Scientist: The target is a DUF6985 domain-containing protein, or possibly one domain of it, and the starting design is a 71-residue minibinder.

Target: MKKKNSQNTISYVVEDEGIAVDIILPRFGQQPIPVIYLESFEYNKQMKDAIDFITSHQIELYNIINNEMTTYISQVYNQDGNKALSQISLTKIYILLDEKDEYGLMFAWSGDSEHGIGIKMKNMSIVKIGAAEIAFL

Starting binder: MATPRPEQRAVIESHIELIENRDRLSPDELRAIIRRLRRLYRYYGPRATNPEDAALLDRAERALDRFEAEQ

Backbone model:
């Protein structure tokens, strides 16, 4: 049965925060990552472009983030930042549509499961790193 | 369980205070602050286990509810 498959269909869910779309970013892992379009309830080209940007730049993004994460953990927690990287996983991405080219990445870290780690990006630049809320404010 | 640190409490409280003094805000500014407070409430509300955090988040909820009632 070779039915016409939906090769261009994006599956999304409307949640309280906005539209959520699962993507896989192989550089960050094999698990699906929910991308949440904060306070947006209709899919549009701006949202697609943000996902495409992150996906197409994921190798460079991974390197930039890991370097900053290492520094952040060393400075804030006085721990070996390189060793901590194996304990950190990307769990969510937030697209901030009222801020041009900004998005947030939320990480779970076993070294501080209470607060997590959040990074706000603008294009390929880190705007801020801190606790989880940095990813969505 | 994510519990607001002192810096996060200050951020939440400052948003509440801006909303309480909304006469100085444009409608667009007020809506932006409300969106940010709603994000904070959504994230930290289920995680508030101590009375101080719960009281702060109750203040946030009342500010959000008042805004919704005025729309």
């Amino acid at each position: 049965m070779k039915k016409k498959n939906s090769q261009n269909t994006i599956s999304y869910v409307v949640e309280d925060e906005g539209i959520a779309v699962d993507i896989i970013l192989p550089r960050f892992g094999q698990q699906p990552i929910p991308v949440i379009y904060l306070e947006s309830f209709e899919y549009n080209k701006q949202m697609k472009d943000a996902i495409d940007f992150i996906t197409s730049h994921q190798i460079e993004l991974y390197n930039i983030i890991n370097n900053e994460m290492t520094t952040y953990i060393s400075q804030v927690y006085n721990q070996d930042g390189n060793k901590a990287l194996s304990q950190i996983s990307l769990t969510k991405i937030y697209i901030l549509l009222d801020e041009k080219d900004e998005y947030g990445l939320m990480f779970a870290w076993s070294g501080d499961s209470e607060h997590g780690i959040g990074i706000k990006m603008k294009n390929m630049s880190i705007v801020k790193i801190g606790a989880a809320e940095i990813a969505f404010l | 369980m994510a519990t607001p640190r002192p810096e996060q409490r200050a951020v939440i409280e400052s948003h509440i205070e801006l909303i309480e003094n909304r006469d100085r805000l444009s409608p667009d500014e007020l809506r932006a602050i409300i969106r940010r407070l709603r994000r904070l409430y959504r994230y930290y509300g289920p995680r508030a286990t101590n009375p101080e955090d719960a009281a702060l988040l109750d203040r946030a909820e009342r500010a959000l509810d008042r805004f919704e009632a005025e729309q």

What is the site like?

Colleague: Target Leu38, Met106, Phe136 and Leu137 offer hydrophobic surface amid the acids Glu17, Glu39, Asp98 and Glu133, beside a loop running from Asp112 to His115. The binder meets them with its N-terminal loop and first two helices. All structures and binding outcomes here are computed, and none has been tested experimentally.

Scientist: What happens in the first round, with R5Y/D23E/R36K/Y44F?

Colleague: It ranks higher and becomes the incumbent. In the N-terminal loop, Tyr5 keeps arginine's contact with target His115 and adds hydrogen bonds to it and Asp112. On helix 2, Phe44 stays against target Glu133 without tyrosine's hydrogen bond, and Lys36 still meets Leu137. Binder loop position 23 remains outside the interface. Tyrosine's new bonds may help, but no edit is isolated.

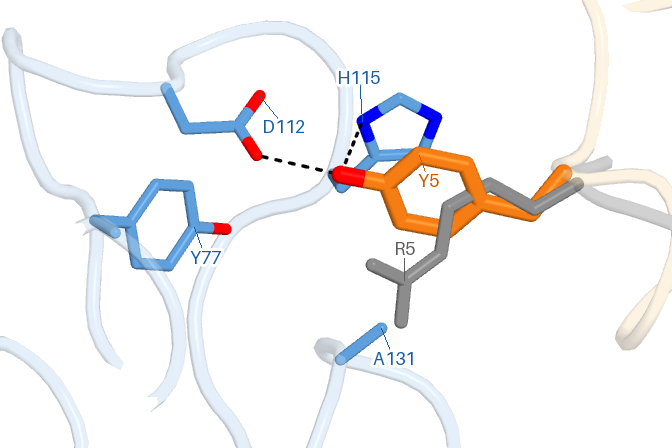
R5Y, with the old side chain gray, the new one orange, and target Tyr77, Asp112, His115 and Ala131 blue. Dashes in these pictures mark polar contacts in a single prediction; the text goes by what most predictions agree on, which may be fewer bonds.

Scientist: And Q8E/R35K/K36H/R39K?

Colleague: That is predicted to be severely damaging, with no reliable placement of the binder. In the incumbent, Gln8 on helix 1 hydrogen-bonds to target Glu133, which a glutamate could repel. Arg39 on helix 2 pairs with target Glu39 and Asp98 and bonds to the Phe136 backbone, a network that lysine may be unable to span.

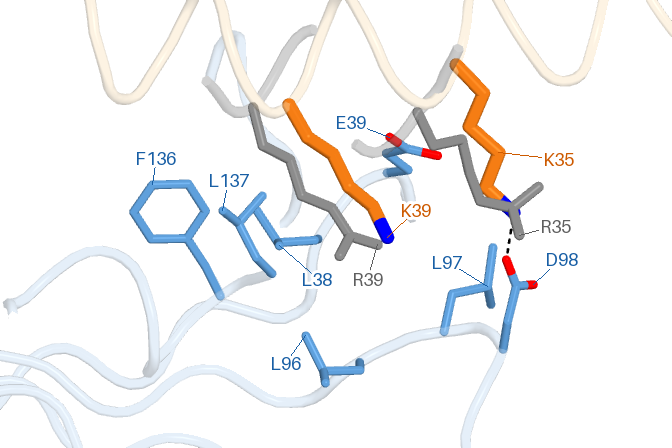
R39K and R35K, with target Leu38, Glu39, Asp98 and Phe136.

Scientist: What about M1A/R35L/R42M/Y43L?

Colleague: It ranks far lower, and the complex cannot be modeled with confidence. Helix 2 gives up the charges that paired Arg35 with target Asp98 and Arg42 with Glu17. It also loses the Tyr43 ring that covered target Met106, Ala132 and Phe136. Any of these losses could matter.

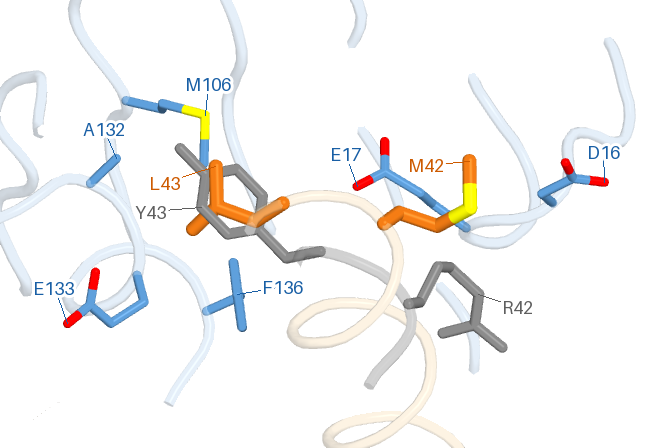
Y43L and R42M, with target Asp16, Glu17, Met106 and Phe136.

Scientist: How does Y5Q/Q8M/V11L/K36M fare?

Colleague: Predicted affinity is much lower, and the binding geometry is uncertain. The binder loses its ring against target His115, and methionine cannot replace Gln8's hydrogen bond to Glu133. Binder Val11 and Lys36 lay near target Leu137, but their more hydrophobic replacements do not rescue the set.

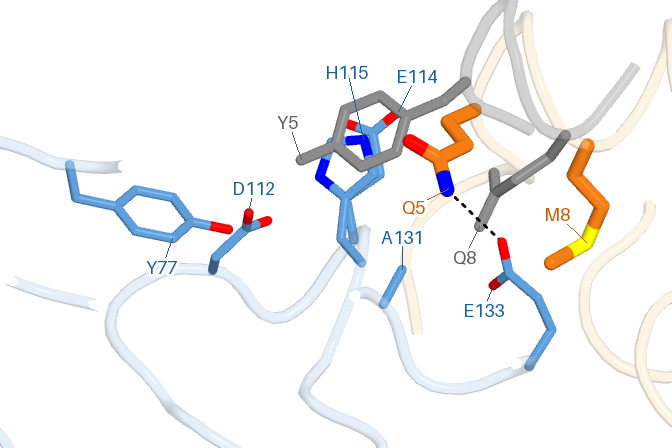
Y5Q and Q8M, with target Asp112, His115 and Glu133.

Scientist: What does M1G/R35K do?

Colleague: It is predicted to be beneficial and becomes the incumbent. Lys35 keeps the salt bridge to target Asp98 but leaves Glu39, against which binder Arg39 now rests. Gly1 grazes target Ser113 and Glu114, and binder Thr3 gains a backbone hydrogen bond to His115. Removing methionine may let the terminus settle, though either edit could be responsible.

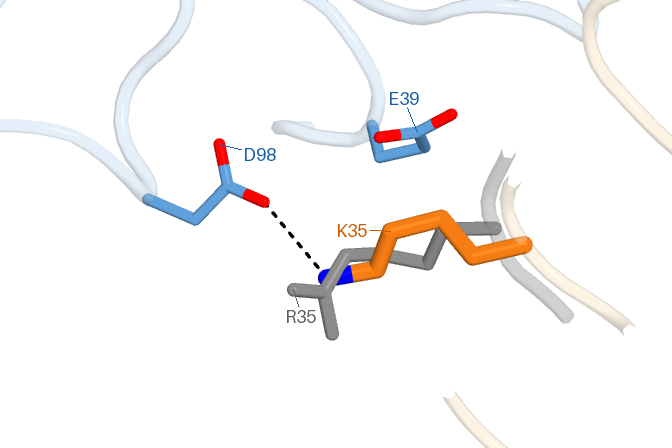
R35K, with target Glu39 and Asp98.

Scientist: Where does G1D/A2G/Y5F/K35R land?

Colleague: It ranks lower. The binder's first two residues leave the target, Thr3 loses hydrogen bonds to Glu114 and His115, and Phe5 only brushes His115. Arg35 keeps the bridge to target Asp98. Charge repulsion from Asp1, flexibility from Gly2 or the missing tyrosine hydroxyl could each loosen the terminus.

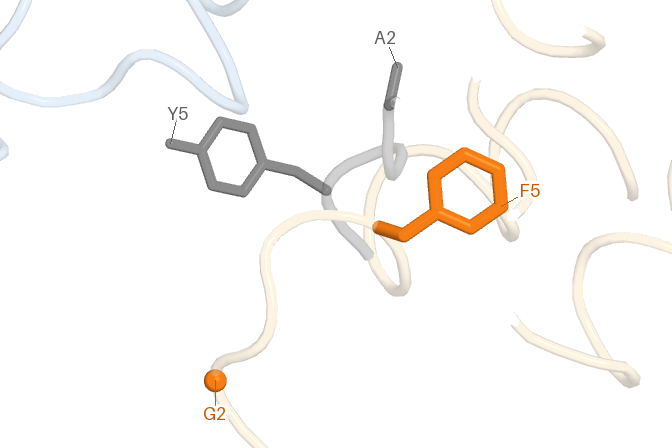
Y5F and A2G, with the old binder overlaid on the new pose and no target residue near enough to draw.

Scientist: And T3I/Y5L/R39M/L40F?

Colleague: That is computed to be strongly unfavorable, leaving no trustworthy complex. Isoleucine lacks the hydroxyl that Thr3 can offer target Glu114, and methionine cannot form Arg39's salt bridges. Leu5 removes the ring beside target His115, while Phe40 adds bulk where leucine met Leu137. Their separate costs are unknown.

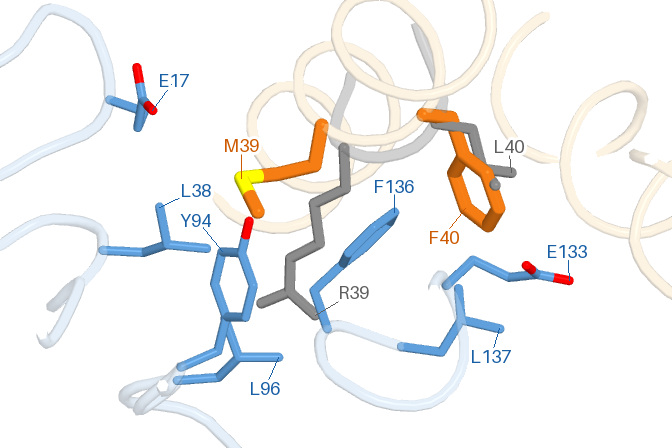
R39M and L40F, with target Leu38, Glu133, Phe136 and Leu137.

Scientist: What comes of G1K/A2R/Y5S/K35R?

Colleague: Predicted affinity is far lower. Lys1 and Arg2 find no lasting partner despite the acidic target loop nearby. Ser5 touches target His115 but lacks tyrosine's contact with Ala131, and binder Phe44 leaves Glu133. Arg35 still pairs with target Asp98. A hydroxyl alone may be a poor substitute for tyrosine.

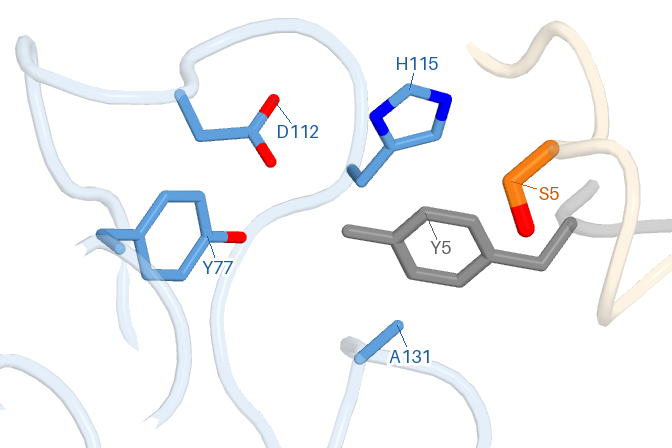
Y5S, with target Tyr77, Asp112, His115 and Ala131.

Scientist: How about Q8K/K35H/L40Y/Y43M?

Colleague: It ranks much lower and yields no dependable binding mode. Lys8 could in principle pair with target Glu133, but histidine, being mostly neutral, is a weak replacement for Lys35 at Asp98. The other edits enlarge binder Leu40 and remove the ring over target Met106 and Phe136, possibly spoiling the hydrophobic fit.

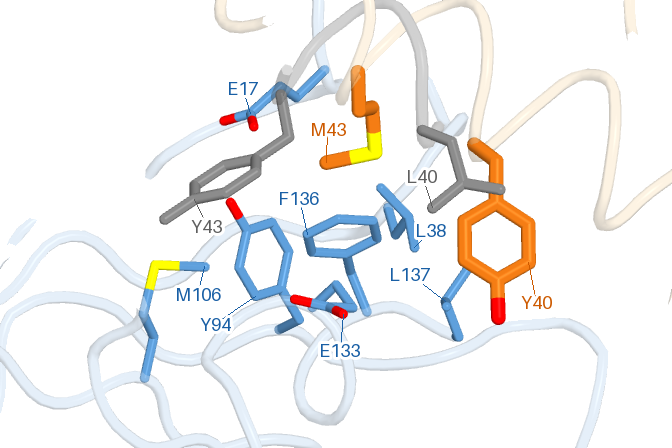
Y43M and L40Y, with target Met106, Phe136 and Leu137.

Scientist: What is the result for A2L/N50T?

Colleague: It is predicted to be highly deleterious. Leu2 only skims target Glu114 and His115, and binder loop position 50 is outside the interface before and after. Yet binder Thr3 loses a hydrogen bond and packing with Glu114, and Tyr5 leaves target Ala131. The larger residue may disturb its neighbors.

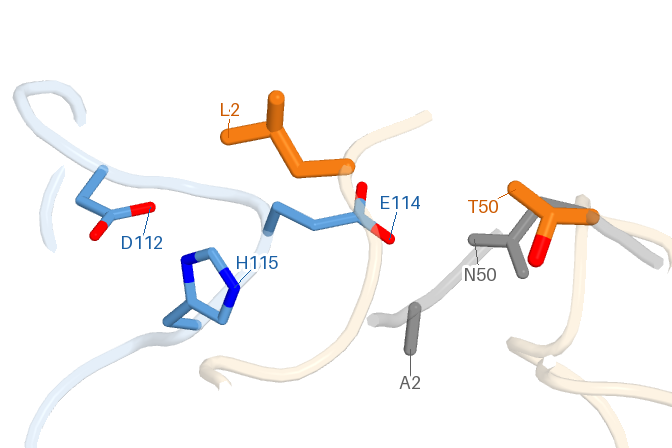
A2L and N50T, with target Asp112, Glu114 and His115 and the old binder overlaid on the new pose.

Scientist: And A2I/Y5I/K36L/R42Y?

Colleague: It ranks far lower. The binder shifts, with Ile5 meeting target Val76, Tyr77 and His115, Leu36 resting on Leu137, and Tyr42 lying against Asp16 and Glu17. Ile2 has no lasting contact, binder Thr3 loosens from target Glu114, and Arg39 loses its bridge to Asp98. The added packing apparently fails to make up for the lost polar bonds.

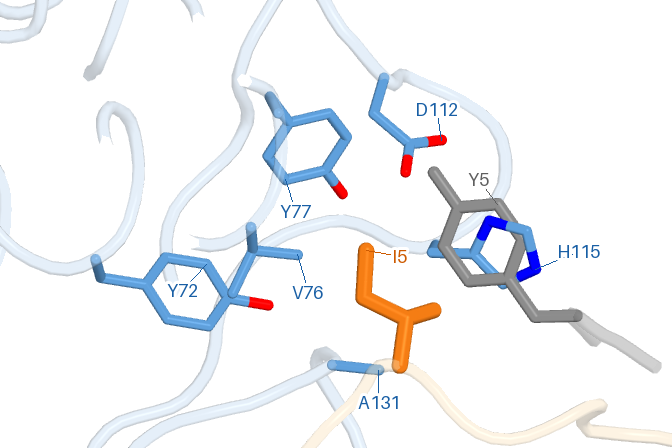
Y5I, with target Val76, Tyr77 and His115 and the old binder overlaid on the new pose.

Scientist: What does A2L/E70Q give?

Colleague: Much lower predicted affinity. Leu2 loses alanine's light touch on target Glu114, and binder Thr3 no longer rests against that residue. Position 70, on helix 3, stays clear of the target. Such small changes hardly explain the drop, though A2L has now appeared in two heavily penalized pairs.

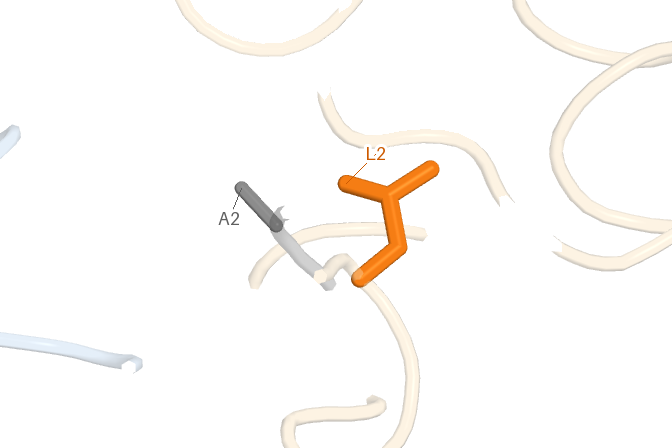
A2L, with the old binder overlaid on the new pose and no target residue within drawing range.

Scientist: How does Y5R/Q8R/L40F/F44M do?

Colleague: It is predicted to be very damaging. Arg8 forms a salt bridge with target Glu133, and Phe40 moves against that residue while Met44 leaves it. But the binder is displaced: Arg5 merely grazes the target, Thr3 loses bonds to Glu114 and His115, and binder Arg47 approaches the like charge of target Lys92. The new bridge seems too little to offset that.

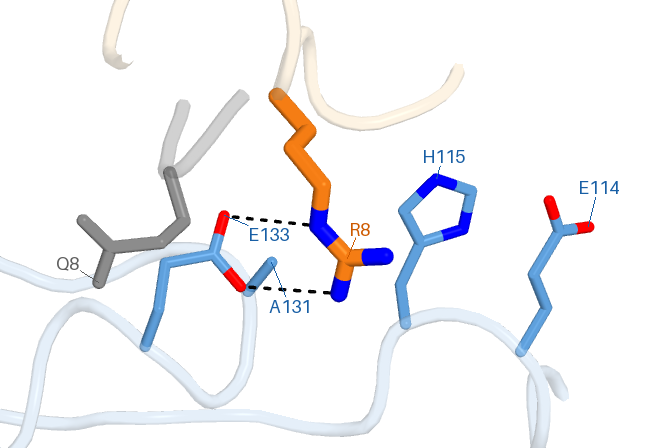
Q8R, with target His115 and Glu133 and the old binder overlaid on the new pose.

Scientist: What about R39F/L40F/Y43M/F44M?

Colleague: That is computed to be highly unfavorable, and no convincing arrangement emerges. Phe39 cannot reproduce arginine's bonds to target Glu39, Asp98 and Phe136, while binder positions 43 and 44 lose their rings. Hydrophobicity alone appears insufficient for this face of helix 2.

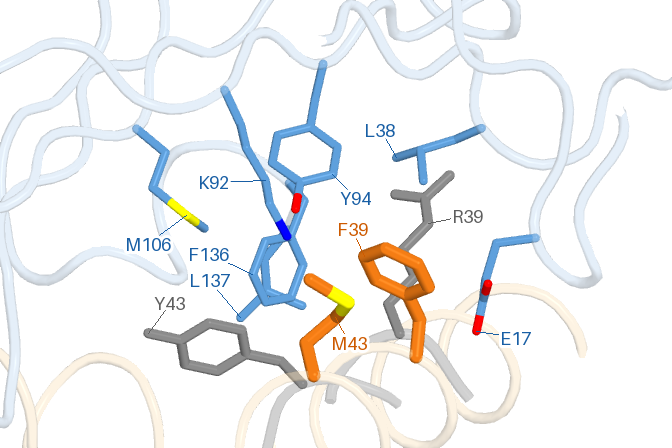
R39F and Y43M, with target Leu38, Met106, Phe136 and Leu137.

Scientist: And N50T/D58A?

Colleague: It ranks lower. Neither binder position, in the loop or on helix 3, holds a target contact before or after. Binder Arg39 loses its bridge to target Asp98 and Leu40 gains contact with Glu133, but the contacts do not reveal how the edits cause this.

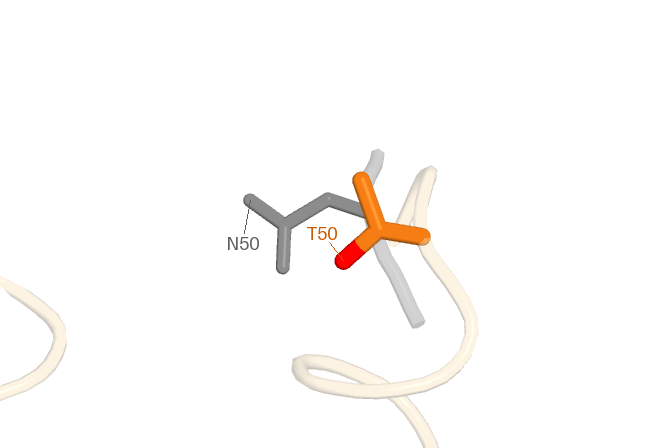
N50T, with no target residue close enough to show.

Scientist: What happens with T3K/L40V?

Colleague: Predicted affinity falls sharply. Lys3 gives up threonine's bonds to target Glu114 and His115 and only brushes Val76. Val40 touches target Phe136 as well as Leu137 as the binder moves. Binder Lys35 trades Asp98 for Glu39, and Arg42 gains bridges to Asp16 and Glu17. Losing the Thr3 anchor plausibly outweighs those gains.

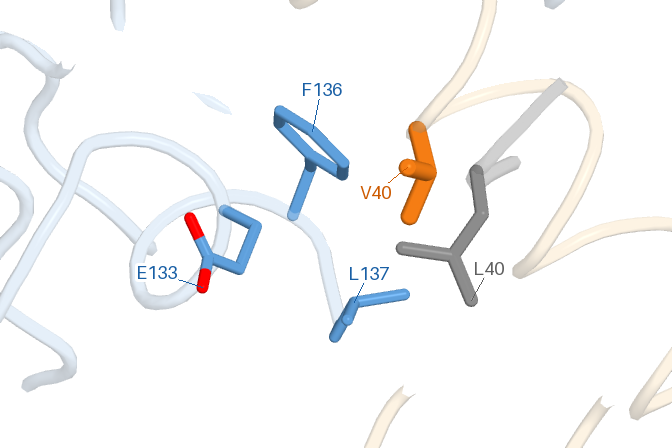
L40V, with target Glu133, Phe136 and Leu137.

Scientist: Where does Q8A/R39L/R42Y/F44R stand?

Colleague: It ranks lower, and the binder adopts a different orientation. Arg44 pairs with target Glu133 and bonds to the backbone of Glu114 and His115. Ala8 meets target Ile134 instead of Glu133, Leu39 touches Glu17, Tyr94 and Phe136 without arginine's bridges, and Tyr42 leaves the interface. These contacts say little about what suits the incumbent's orientation.

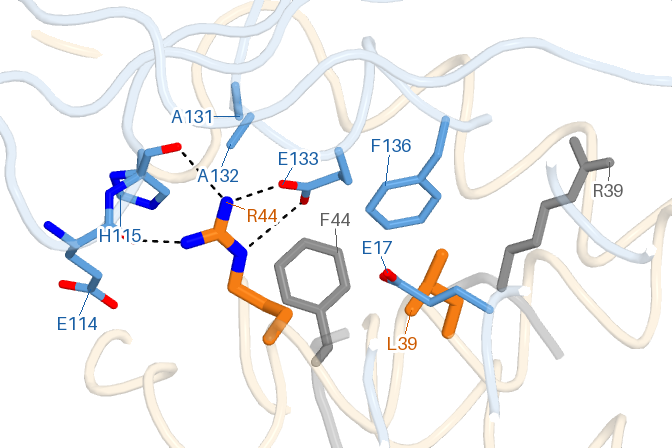
R39L and F44R, with target Glu17, Glu114, His115, Glu133 and Phe136.

Scientist: How about K35R/F44Y?

Colleague: Restoring these starting residues is predicted to be strongly deleterious. Arg35 keeps the bridge to target Asp98 and regains Glu39, while Tyr44 hydrogen-bonds to Glu133. However, binder Thr3, Tyr5 and Arg39 lose packing against target Glu114, Ala131 and Glu39, respectively. The restored contacts may compete with their neighbors, though the size of the drop is not well explained.

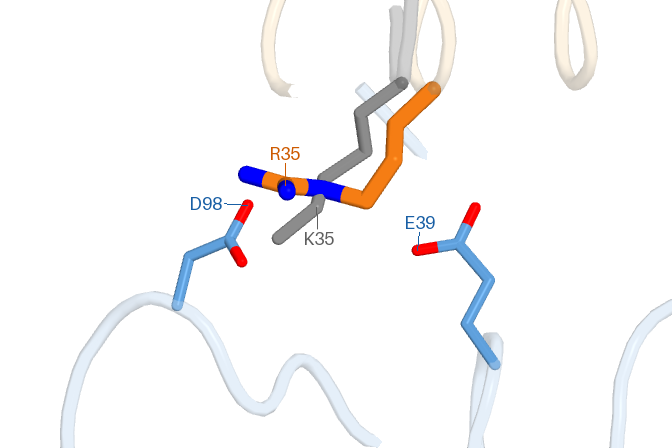
K35R, with target Glu39 and Asp98.

Scientist: And L40Y/F44L?

Colleague: It ranks far lower, without a credible docked structure. Tyr40 puts a large ring where leucine met target Leu137, and Leu44 removes the flat face against Glu133. Either could upset the fit of helix 2.

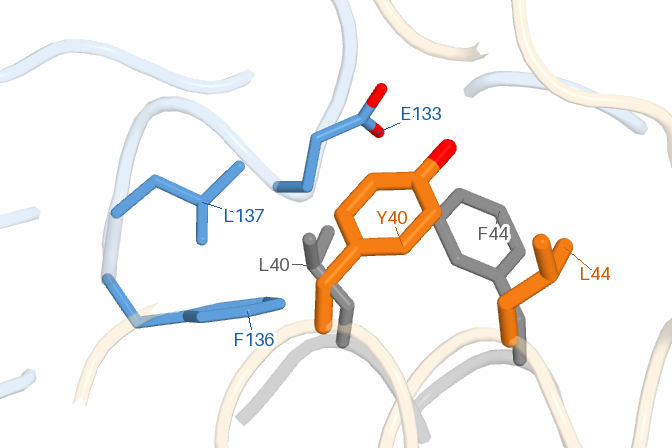
L40Y and F44L, with target Glu133, Phe136 and Leu137.

Scientist: Which design is best overall?

Colleague: The incumbent from the fifth round, carrying M1G/R5Y/D23E/R35K/R36K/Y44F. It ranks far higher than the start, and its interface is predicted with confidence.

Final binder: GATPYPEQRAVIESHIELIENRERLSPDELRAIIKKLRRLYRYFGPRATNPEDAALLDRAERALDRFEAEQ

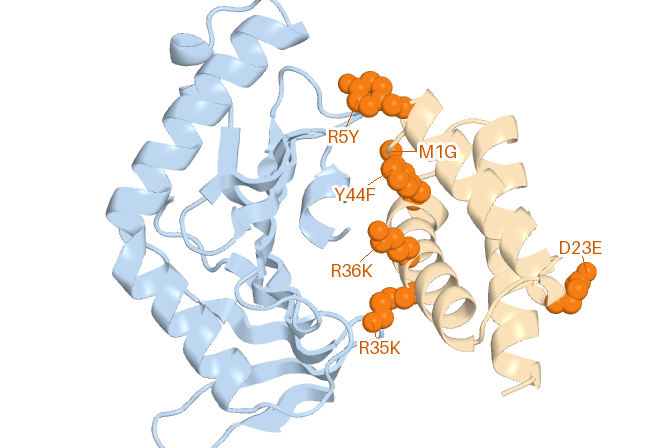
The final complex, with the target pale blue, the binder pale orange, and side chains that differ from the start as orange spheres.

Scientist: What does this target want from a binder?

Colleague: The predictions favor an N-terminal loop that lies closely against the target, with small residues at binder positions 1 and 2, Thr3 hydrogen-bonding to target Glu114 and His115, and Tyr5 against His115 and Ala131. On helix 1, they favor the neutral amide of Gln8 for bonding to target Glu133.

On helix 2, they favor positive charges facing the acids: Lys35 for target Asp98, Arg42 near Glu17, and Arg39 linking Glu39, Asp98 and the Phe136 backbone. Alongside these, they favor a medium-sized aliphatic Leu40 against target Leu137, an aromatic Tyr43 over Met106 and Phe136, and Phe44 against Glu133.

They argue against bulk at binder position 2, rings at 40, replacing the rings at 5, 43 and 44, and trading Arg39's polar network for hydrophobic contact. Because the edits all come in groups, these preferences are inferences, and an extra salt bridge or hydrogen bond does not by itself mean higher predicted affinity.